Target, a DUF6894 family protein from an unclassified Bradyrhizobium (possibly a single domain of it): MARYFFHSKNGKVTLDEEGLELADIDAVREEAYFFGRETVWATPVSEFWAGESQSVWVTDGPNATGETILRLELSATSSP

Starting antibody Fv, with VH and VL each numbered sequentially: VH: DVQLQESGPGLVKPSQSLSLTCSVTGYLNSPNLSLNWIRQFPGNKLEWMGYISYDGSTYYNPSLKNRVSITRDTSKNQFFLKLNSVTAEDTARYYCTRRVLQITYWGQGTLVTVSA VL: DIVMTQSQKFMSTSVGDRVSITCKASQNIGHFLAWYQQKPGQSPKLLIYSFKYRATGVPDRFTGSGSGTDFTLTINNMKSEDLADYFCQQLNSLPTTFGAGTKLELK

Backbone model:
């Protein structure tokens, strides 16, 4: 059990101060995937294609301090 | 250290509105936080009624959409349920919950009886 | 709405037994399933999140398994304190929905 902090960038950076106690790194991966789905895929299509890459990342300290444990990043490119 | 406590009238007359308050301890600004109302009917069936997210957006169960509203007062660490036009079928134990990602903390629940 | 089916409403068991409670979803919910324990007069308590991970303080005799549509909560070495109602919940889609519950009883 350790505490992990889940942050997002979806046009706006939102930092996690509270964190969440999780069993192990596999649990962290599951929650990060869930979080990415709830934040990244919730973006309206027009905003998604107009914006920069979107990401979720997890740290071992509050407000994105400490080490980055993992990062999920979604970006899209298209030809003119 | 998260604790939730429901409060409000235990008896409501048919056709009136049910109003409940949830007092929450702890931090309410987590980016993946939702504050939910869930009810449990006689016979133990659970129904999610809706939630309010950390940014104030609300989402309601379609079966209740026109009768339910959820609001919050972040200065008091409280959020509220209003259910309009109640009937005896709305008799249930009402829980408030705090969910962060897939992890949910429940209040004790408060029994609400709808009776003439 | 995703329907969560717990086909057995009651299960008779004995202390020391291995008990398996099933939950089926009407469509693929991936790993987004929680299990709750509810003892008489108490609120539901989270046991398992994301189909198999134990919540803090949950004994390791509780295990979750499955994926997609078929999920199982297993209690190894059943104890008398484990007599309760057990509910599954899907968190894949709104409205989030619950199974009708399975009550463990002594034989």
């Amino acid at each position: 059990m350790a505490r992990y902090f889940f942050h997002s960038k979806n046009g706006k950076v939102t930092l996690d101060e509270e964190g969440l106690e999780l069993a192990d790194i596999d649990a962290v991966r599951e929650e990060a995937y869930f979080f990415g789905r709830e934040t990244v895929w919730a973006t309206p299509v027009s905003e998604f294609w107009a914006g920069e890459s979107q990401s979720v990342w997890v740290t071992d300290g509050p407000n994105a301090t400490g080490e980055t444990i993992l990062r999920l990043e979604l970006s899209a490119t298209s030809s003119p | 250290d998260v604790q939730l406590q429901e409060s409000g009238p235990g008896l409501v007359k048919p056709s009136q509105s049910l109003s409940l308050t949830c007092s929450v301890t702890g931090y309410l600004n987590s980016p993946n936080l939702s504050l939910n109302w869930i009810r449990q009917f006689p016979g133990n069936k659970l129904e999610w009624m809706g939630y309010i997210s950390y940014d104030g957006s609300t989402y309601y169960n379609p079966s209740l959409k026109n009768r339910v509203s959820i609001t919050r007062d972040t200065s008091k660490n409280q959020f509220f349920l209003k259910l309009n036009s109640v009937t005896a079928e709305d008799t249930a134990r009402y829980y408030c919950t705090r969910r962060v990602l897939q992890i949910t903390y429940w209040g004790q629940g408060t029994l609400v009886t709808v009776s003439a | 709405d995703i329907v969560m089916t717990q086909s057995q409403k009651f299960m008779s068991t004995s202390v020391g037994d291995r008990v398996s409670i099933t939950c089926k979803a009407s469509q693929n919910i991936g790993h987004f399933l929680a299990w709750y324990q509810q003892k008489p007069g108490q609120s539901p308590k989270l046991l398992i999140y994301s189909f198999k991970y134990r919540a803090t303080g949950v004994p390791d005799r509780f295990t979750g398994s499955g994926s997609g549509t078929d999920f199982t909560l297993t209690i190894n070495n059943m104890k008398s304190e484990d007599l309760a109602d057990y509910f599954c919940q899907q968190l894949n889609s709104l409205p989030t929905t619950f199974g009708a519950g399975t009550k463990l009883e002594l034989k």

Every effect described here rests on a model's assessment of the interface, so structures and outcomes alike are computed, not measured.

## VH S30G and Q102N

Together, these swaps are predicted to weaken binding sharply. In the starting design, our first reference, VH Ser30 hydrogen-bonds to target Glu18, while VH Gln102 in CDR-H3 hydrogen-bonds to target Glu31 and rests against Phe34. Glycine lacks the hydroxyl and asparagine has less reach, but the mutant has no reliable pose to show which matters.

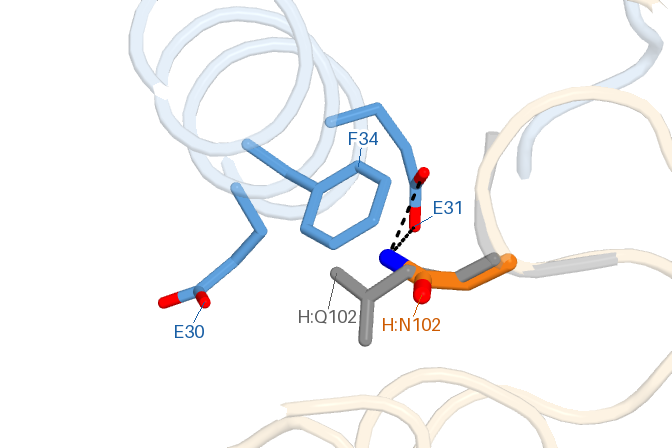
VH Q102N beside target Glu30, Glu31 and Phe34, with the old side chain gray, the new one orange and target residues blue. Dashes in these pictures mark polar contacts in a single prediction; the text follows the consensus of the predictions, so the two can differ.

## VH V100I and VL H31F

This mutant ranks lower. VH Ile100 touches target Leu20 just as valine does. VL Phe31 in CDR-L1 still lies against target Glu30 but cannot keep histidine's hydrogen bond. VH Ser30 also loses its bond to target Glu18, so lost polar contacts may explain the drop.

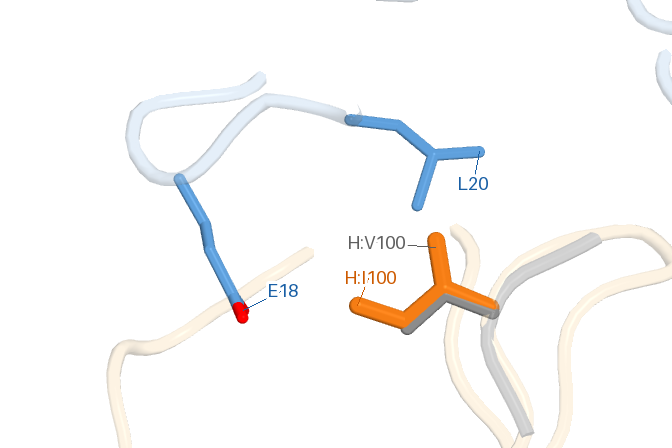
VH V100I with target Glu18 and Leu20.

## VH R99P and V100Y, VL F32W

The predicted effect is strongly negative, with no dependable pose. In the reference, VL Phe32 fits against Tyr33, Phe34 and Arg37 on the target helix. Tryptophan could crowd that site, or proline and tyrosine could distort CDR-H3.

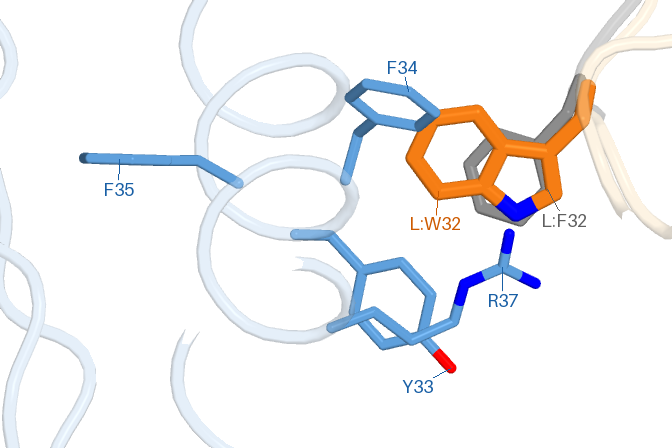
VL F32W, overlaid on the earlier design's pose, with target Tyr33, Phe34, Phe35 and Arg37.

## VH S53Y

This single swap is predicted to strengthen binding, and the mutant becomes the reference. VH Ser53 in CDR-H2 makes no consistent contact, whereas tyrosine just reaches target Glu38 and Thr39. The added reach probably helps, though such light contact explains little.

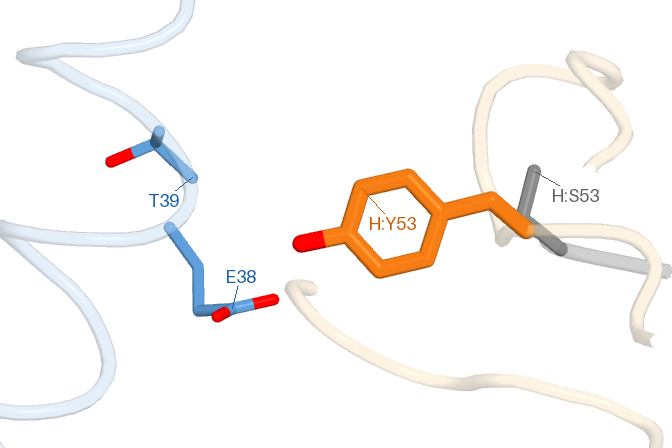
VH S53Y with target Glu38 and Thr39.

## VH Y54N and L101D

The pair ranks far lower, and the model cannot place it reliably. In the reference, VH Tyr54 touches target Thr14, and VH Leu101 nestles among target Phe6, Leu20, Glu31, Phe34 and Phe35. A carboxylate likely suits that oily, acid-edged pocket poorly, though losing the ring may also count.

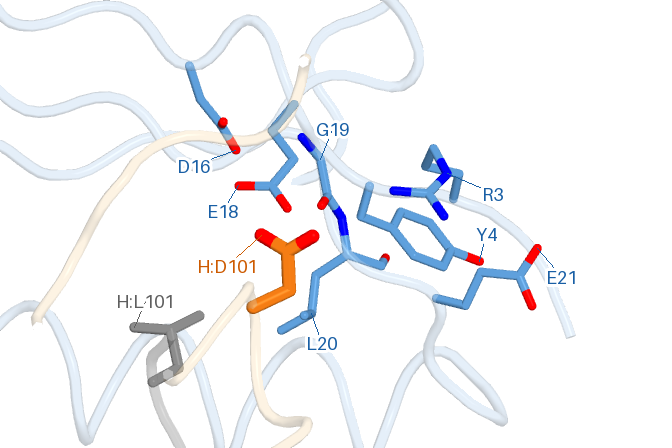
VH L101D, overlaid on the earlier design's pose, near target Asp16, Glu18, Gly19 and Leu20.

## VH R99Y and VL Y53W

Predicted binding weakens greatly, and the pose is uncertain. VH Arg99 only grazes target Phe34 in the reference, but its charge may matter against so acidic a surface. VL Tyr53 in CDR-L2 covers target Asp26, Ala27 and Glu30, where tryptophan may be too bulky.

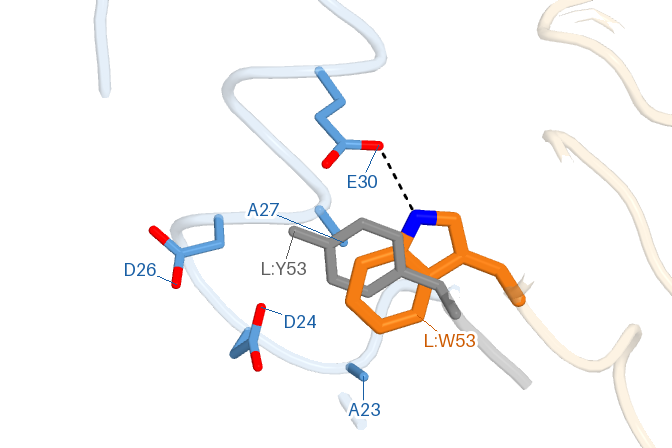
VL Y53W with target Asp26, Ala27 and Glu30.

## VH N32G and VL Y53F

The predicted effect is positive, and both swaps are kept. VL Phe53 retains tyrosine's contacts, suggesting the hydroxyl is dispensable. VH Gly32 gives up most of asparagine's contact with target Phe35, but VH Tyr54 now meets that ring and VH Tyr53 hydrogen-bonds to target Glu38. Removing a side chain may let CDR-H2 settle closer.

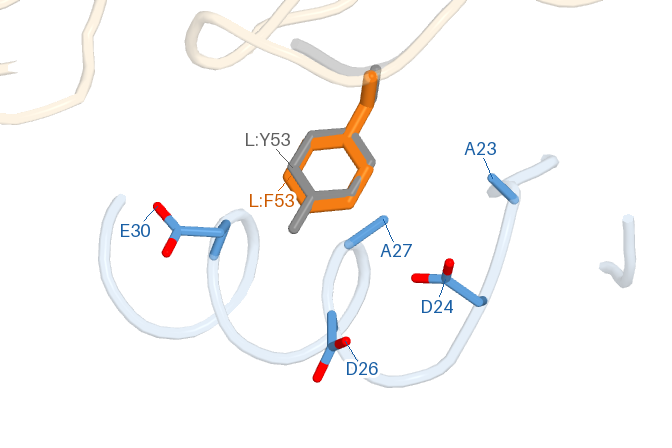
VL Y53F with target Asp26, Ala27 and Glu30.

## VH S30W, P31M and R99G

This mutant ranks far below the reference and has no trustworthy pose. It removes the VH Ser30 hydrogen bond to target Glu18, the VH Arg99 charge, and the rigid VH Pro31 ring lying against target Thr14, Leu15, Asp16 and Phe35. Any of these losses could be responsible.

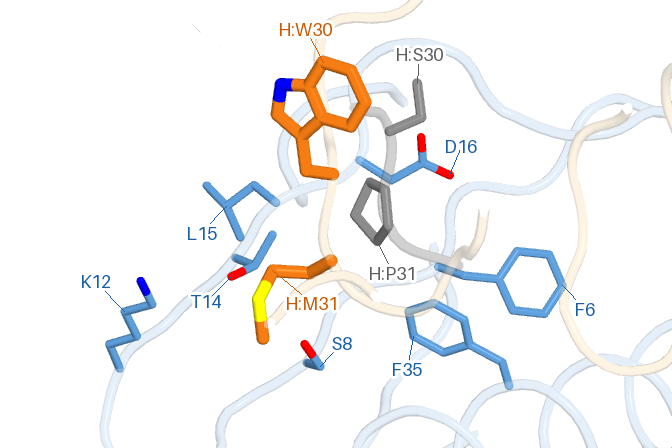
VH P31M and S30W with target Thr14, Leu15, Asp16 and Phe35.

## VH L101F and VL H31Q

Predicted binding is essentially unchanged, so the reference stays. VH Phe101 occupies leucine's pocket, though without touching target Phe34, and VL Gln31 preserves the hydrogen bond to target Glu30. Each position seems to tolerate a replacement with similar chemistry.

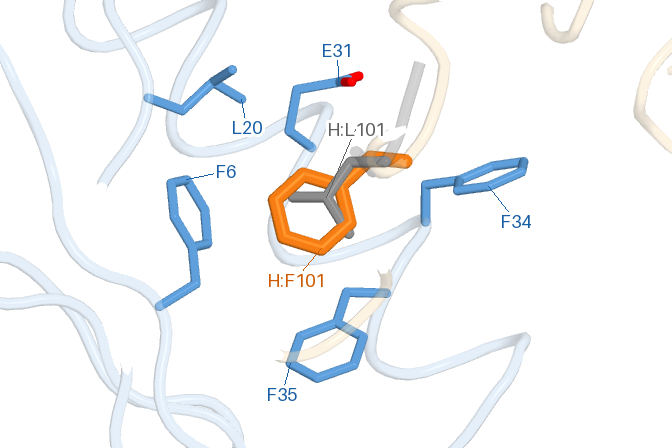
VH L101F with target Phe6, Leu20, Glu31, Phe34 and Phe35.

## VH Y54F and V100K

The mutant ranks higher and becomes the reference. VH Lys100 keeps valine's contact with target Leu20, adds Gly19 and forms a salt bridge with Asp16, a plausible gain beside this acidic loop. VH Phe54 loses a hydrogen bond to target Ser8 but adds Thr39 to its contacts with Thr14 and Phe35. Neither swap is tested alone.

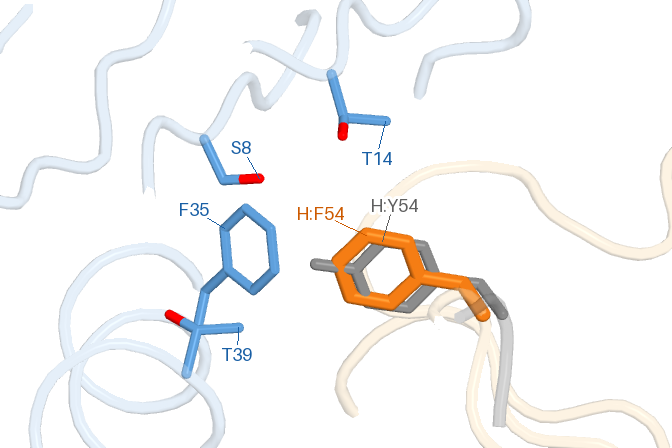
VH Y54F with target Ser8, Thr14, Phe35 and Thr39.

## VH G32M, F54Y and K100Y

These swaps are predicted to weaken binding substantially. VH Tyr100 trades the salt bridge with target Asp16 for a neutral hydrogen bond. VH Met32 lies against target Phe35, Glu38 and Thr39, while VH Tyr54 loses steady contact and VH Tyr53 its bond to Glu38. Methionine may be displacing CDR-H2.

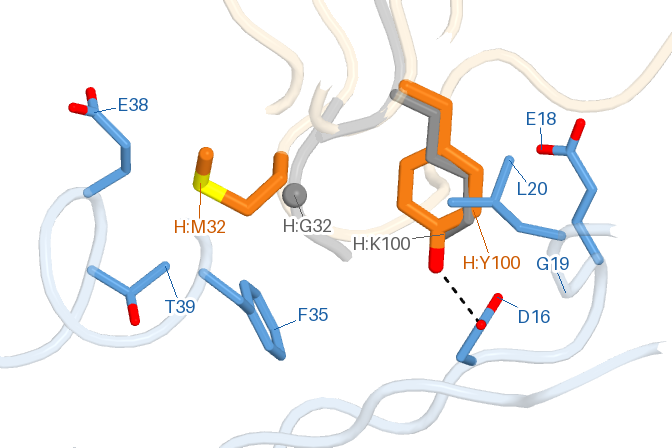
VH K100Y and G32M with target Asp16, Leu20, Phe35, Glu38 and Thr39.

## VL H31S and A55F

The predicted effect is neutral, and neither swap is kept. VL Ser31 loses histidine's packing but still hydrogen-bonds to target Glu30, which suggests the bond matters more than the ring. VL position 55 stays clear of the target with either side chain.

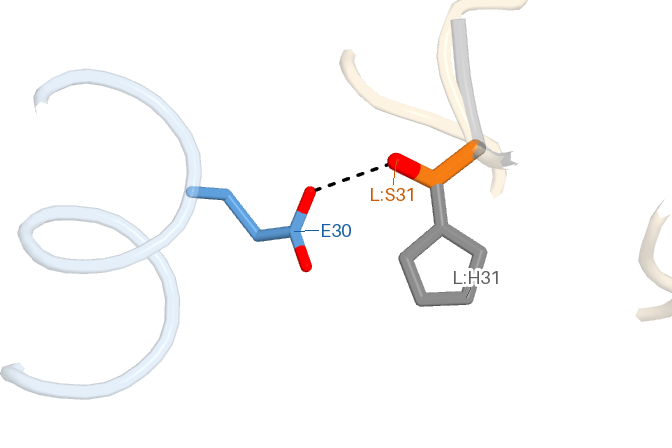
VL H31S with target Glu30.

## VH F54Y and L101D

This combination ranks lower. VH Asp101 loses leucine's contacts with target Phe6 and Phe35 and puts a negative charge near Glu31, where repulsion is likely. VH Tyr54 keeps only target Thr39, so both swaps strip contact from Phe35.

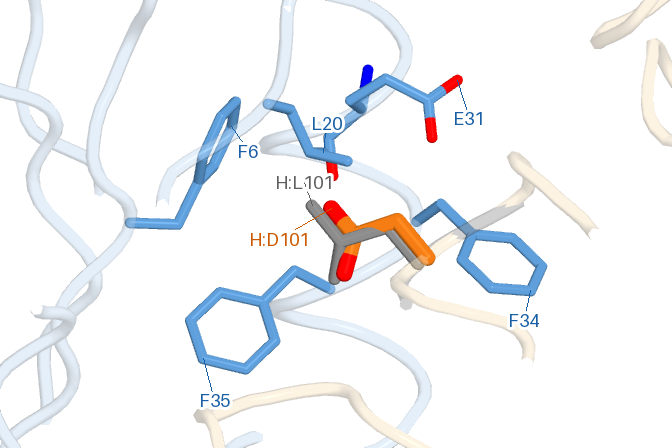
VH L101D with target Phe6, Leu20, Glu31, Phe34 and Phe35.

## VH P31A and K100R

The predicted effect is negative. VH Arg100 keeps the salt bridge with target Asp16 and adds one with Glu18. VH Ala31, however, retains only target Phe35, losing proline's hold on Thr14, Leu15 and Asp16, and VH Ser30 loses contacts too. A loosened CDR-H1 is the likelier cause.

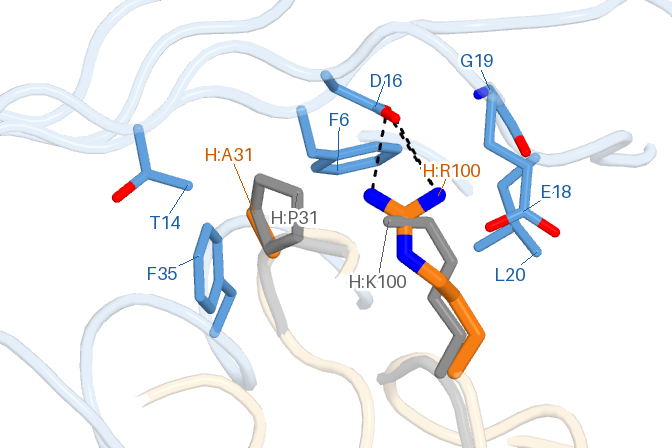
VH K100R and P31A with target Thr14, Asp16, Glu18, Leu20 and Phe35.

## VH G32R and Q102K

The mutant ranks much lower. VH Lys102 replaces glutamine's hydrogen bonds to target Glu31 with a salt bridge. VH Arg32 meets target Phe35, while VH Phe54 loses Phe35 and Thr39, and VH Arg99 loses its salt bridge with target Glu38. As with methionine, bulk at VH position 32 may displace its neighbors.

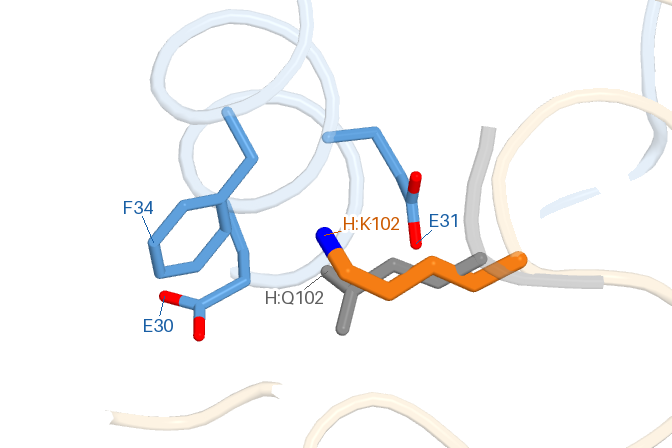
VH Q102K with target Glu30, Glu31 and Phe34.

## VH D55N, S57A and Y59F

This trio is predicted to strengthen binding and is carried forward. None of the old CDR-H2 side chains makes steady contact. Now VH Asn55 hydrogen-bonds to the backbone of target Ala42, VH Ala57 touches that residue, and VH Phe59 rests on both it and Trp41. Shedding a charge and two hydroxyls may suit this nonpolar end of the helix.

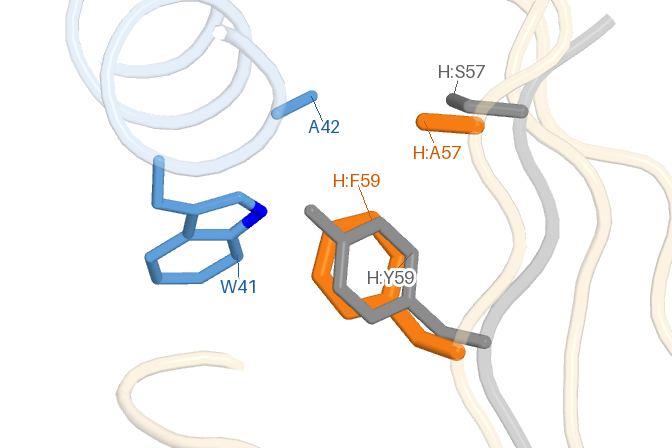
VH Y59F and S57A with target Trp41 and Ala42.

## The final design

The last mutant is the best overall, ranking far above the start with a confidently predicted interface. It carries VH N32G, S53Y, Y54F, D55N, S57A, Y59F and V100K, plus VL Y53F.

Final sequence: VH: DVQLQESGPGLVKPSQSLSLTCSVTGYLNSPGLSLNWIRQFPGNKLEWMGYIYFNGATFYNPSLKNRVSITRDTSKNQFFLKLNSVTAEDTARYYCTRRKLQITYWGQGTLVTVSA VL: DIVMTQSQKFMSTSVGDRVSITCKASQNIGHFLAWYQQKPGQSPKLLIYSFKFRATGVPDRFTGSGSGTDFTLTINNMKSEDLADYFCQQLNSLPTTFGAGTKLELK

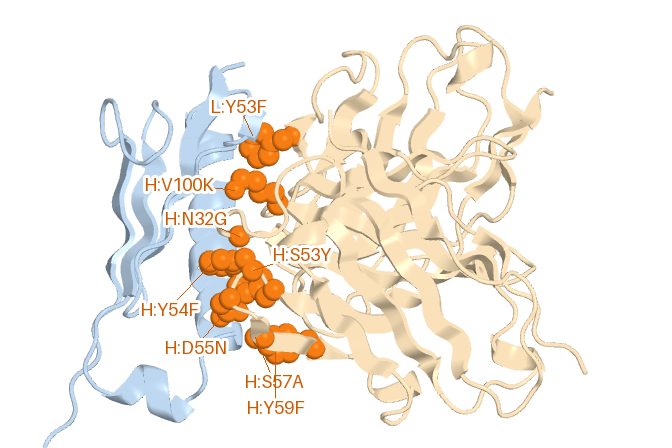
The final complex, with the target pale blue, the binder pale orange and side chains that differ from the start as orange spheres.

## What the target wants

The predictions favor a hydrophobic center with polar partners around it. VH position 101 suits leucine, or apparently phenylalanine, in the pocket lined by target Phe6, Leu20 and Phe35. Along the target helix, the best design places VL Phe32 against Tyr33, Phe34 and Arg37, and VL Phe53 over Ala27. CDR-H2 extends the contact toward target Trp41 and Ala42 with aromatic rings at VH 53, 54 and 59, alongside VH Asn55 and Ala57.

For the target's acids, the favored partners are VH Lys100 for Asp16, VH Arg98 and Ser30 for Glu18, VH Arg99 for Glu38, VH Gln102 for Glu31, and a hydrogen-bonding side chain at VL 31 for Glu30. VH Pro31 and Gly32 appear to seat the neighboring loops well.

The predictions argue against aspartate at VH 101, bulk at VH 32, tyrosine at VH 100, tryptophan at VL 32 or 53, and replacing VH Ser30, Pro31, Arg99 or Gln102. All these warnings come from combined swaps, so each is an inference. Extra salt bridges alone do not ensure stronger predicted binding, since mutants that gain one while losing nearby packing rank lower.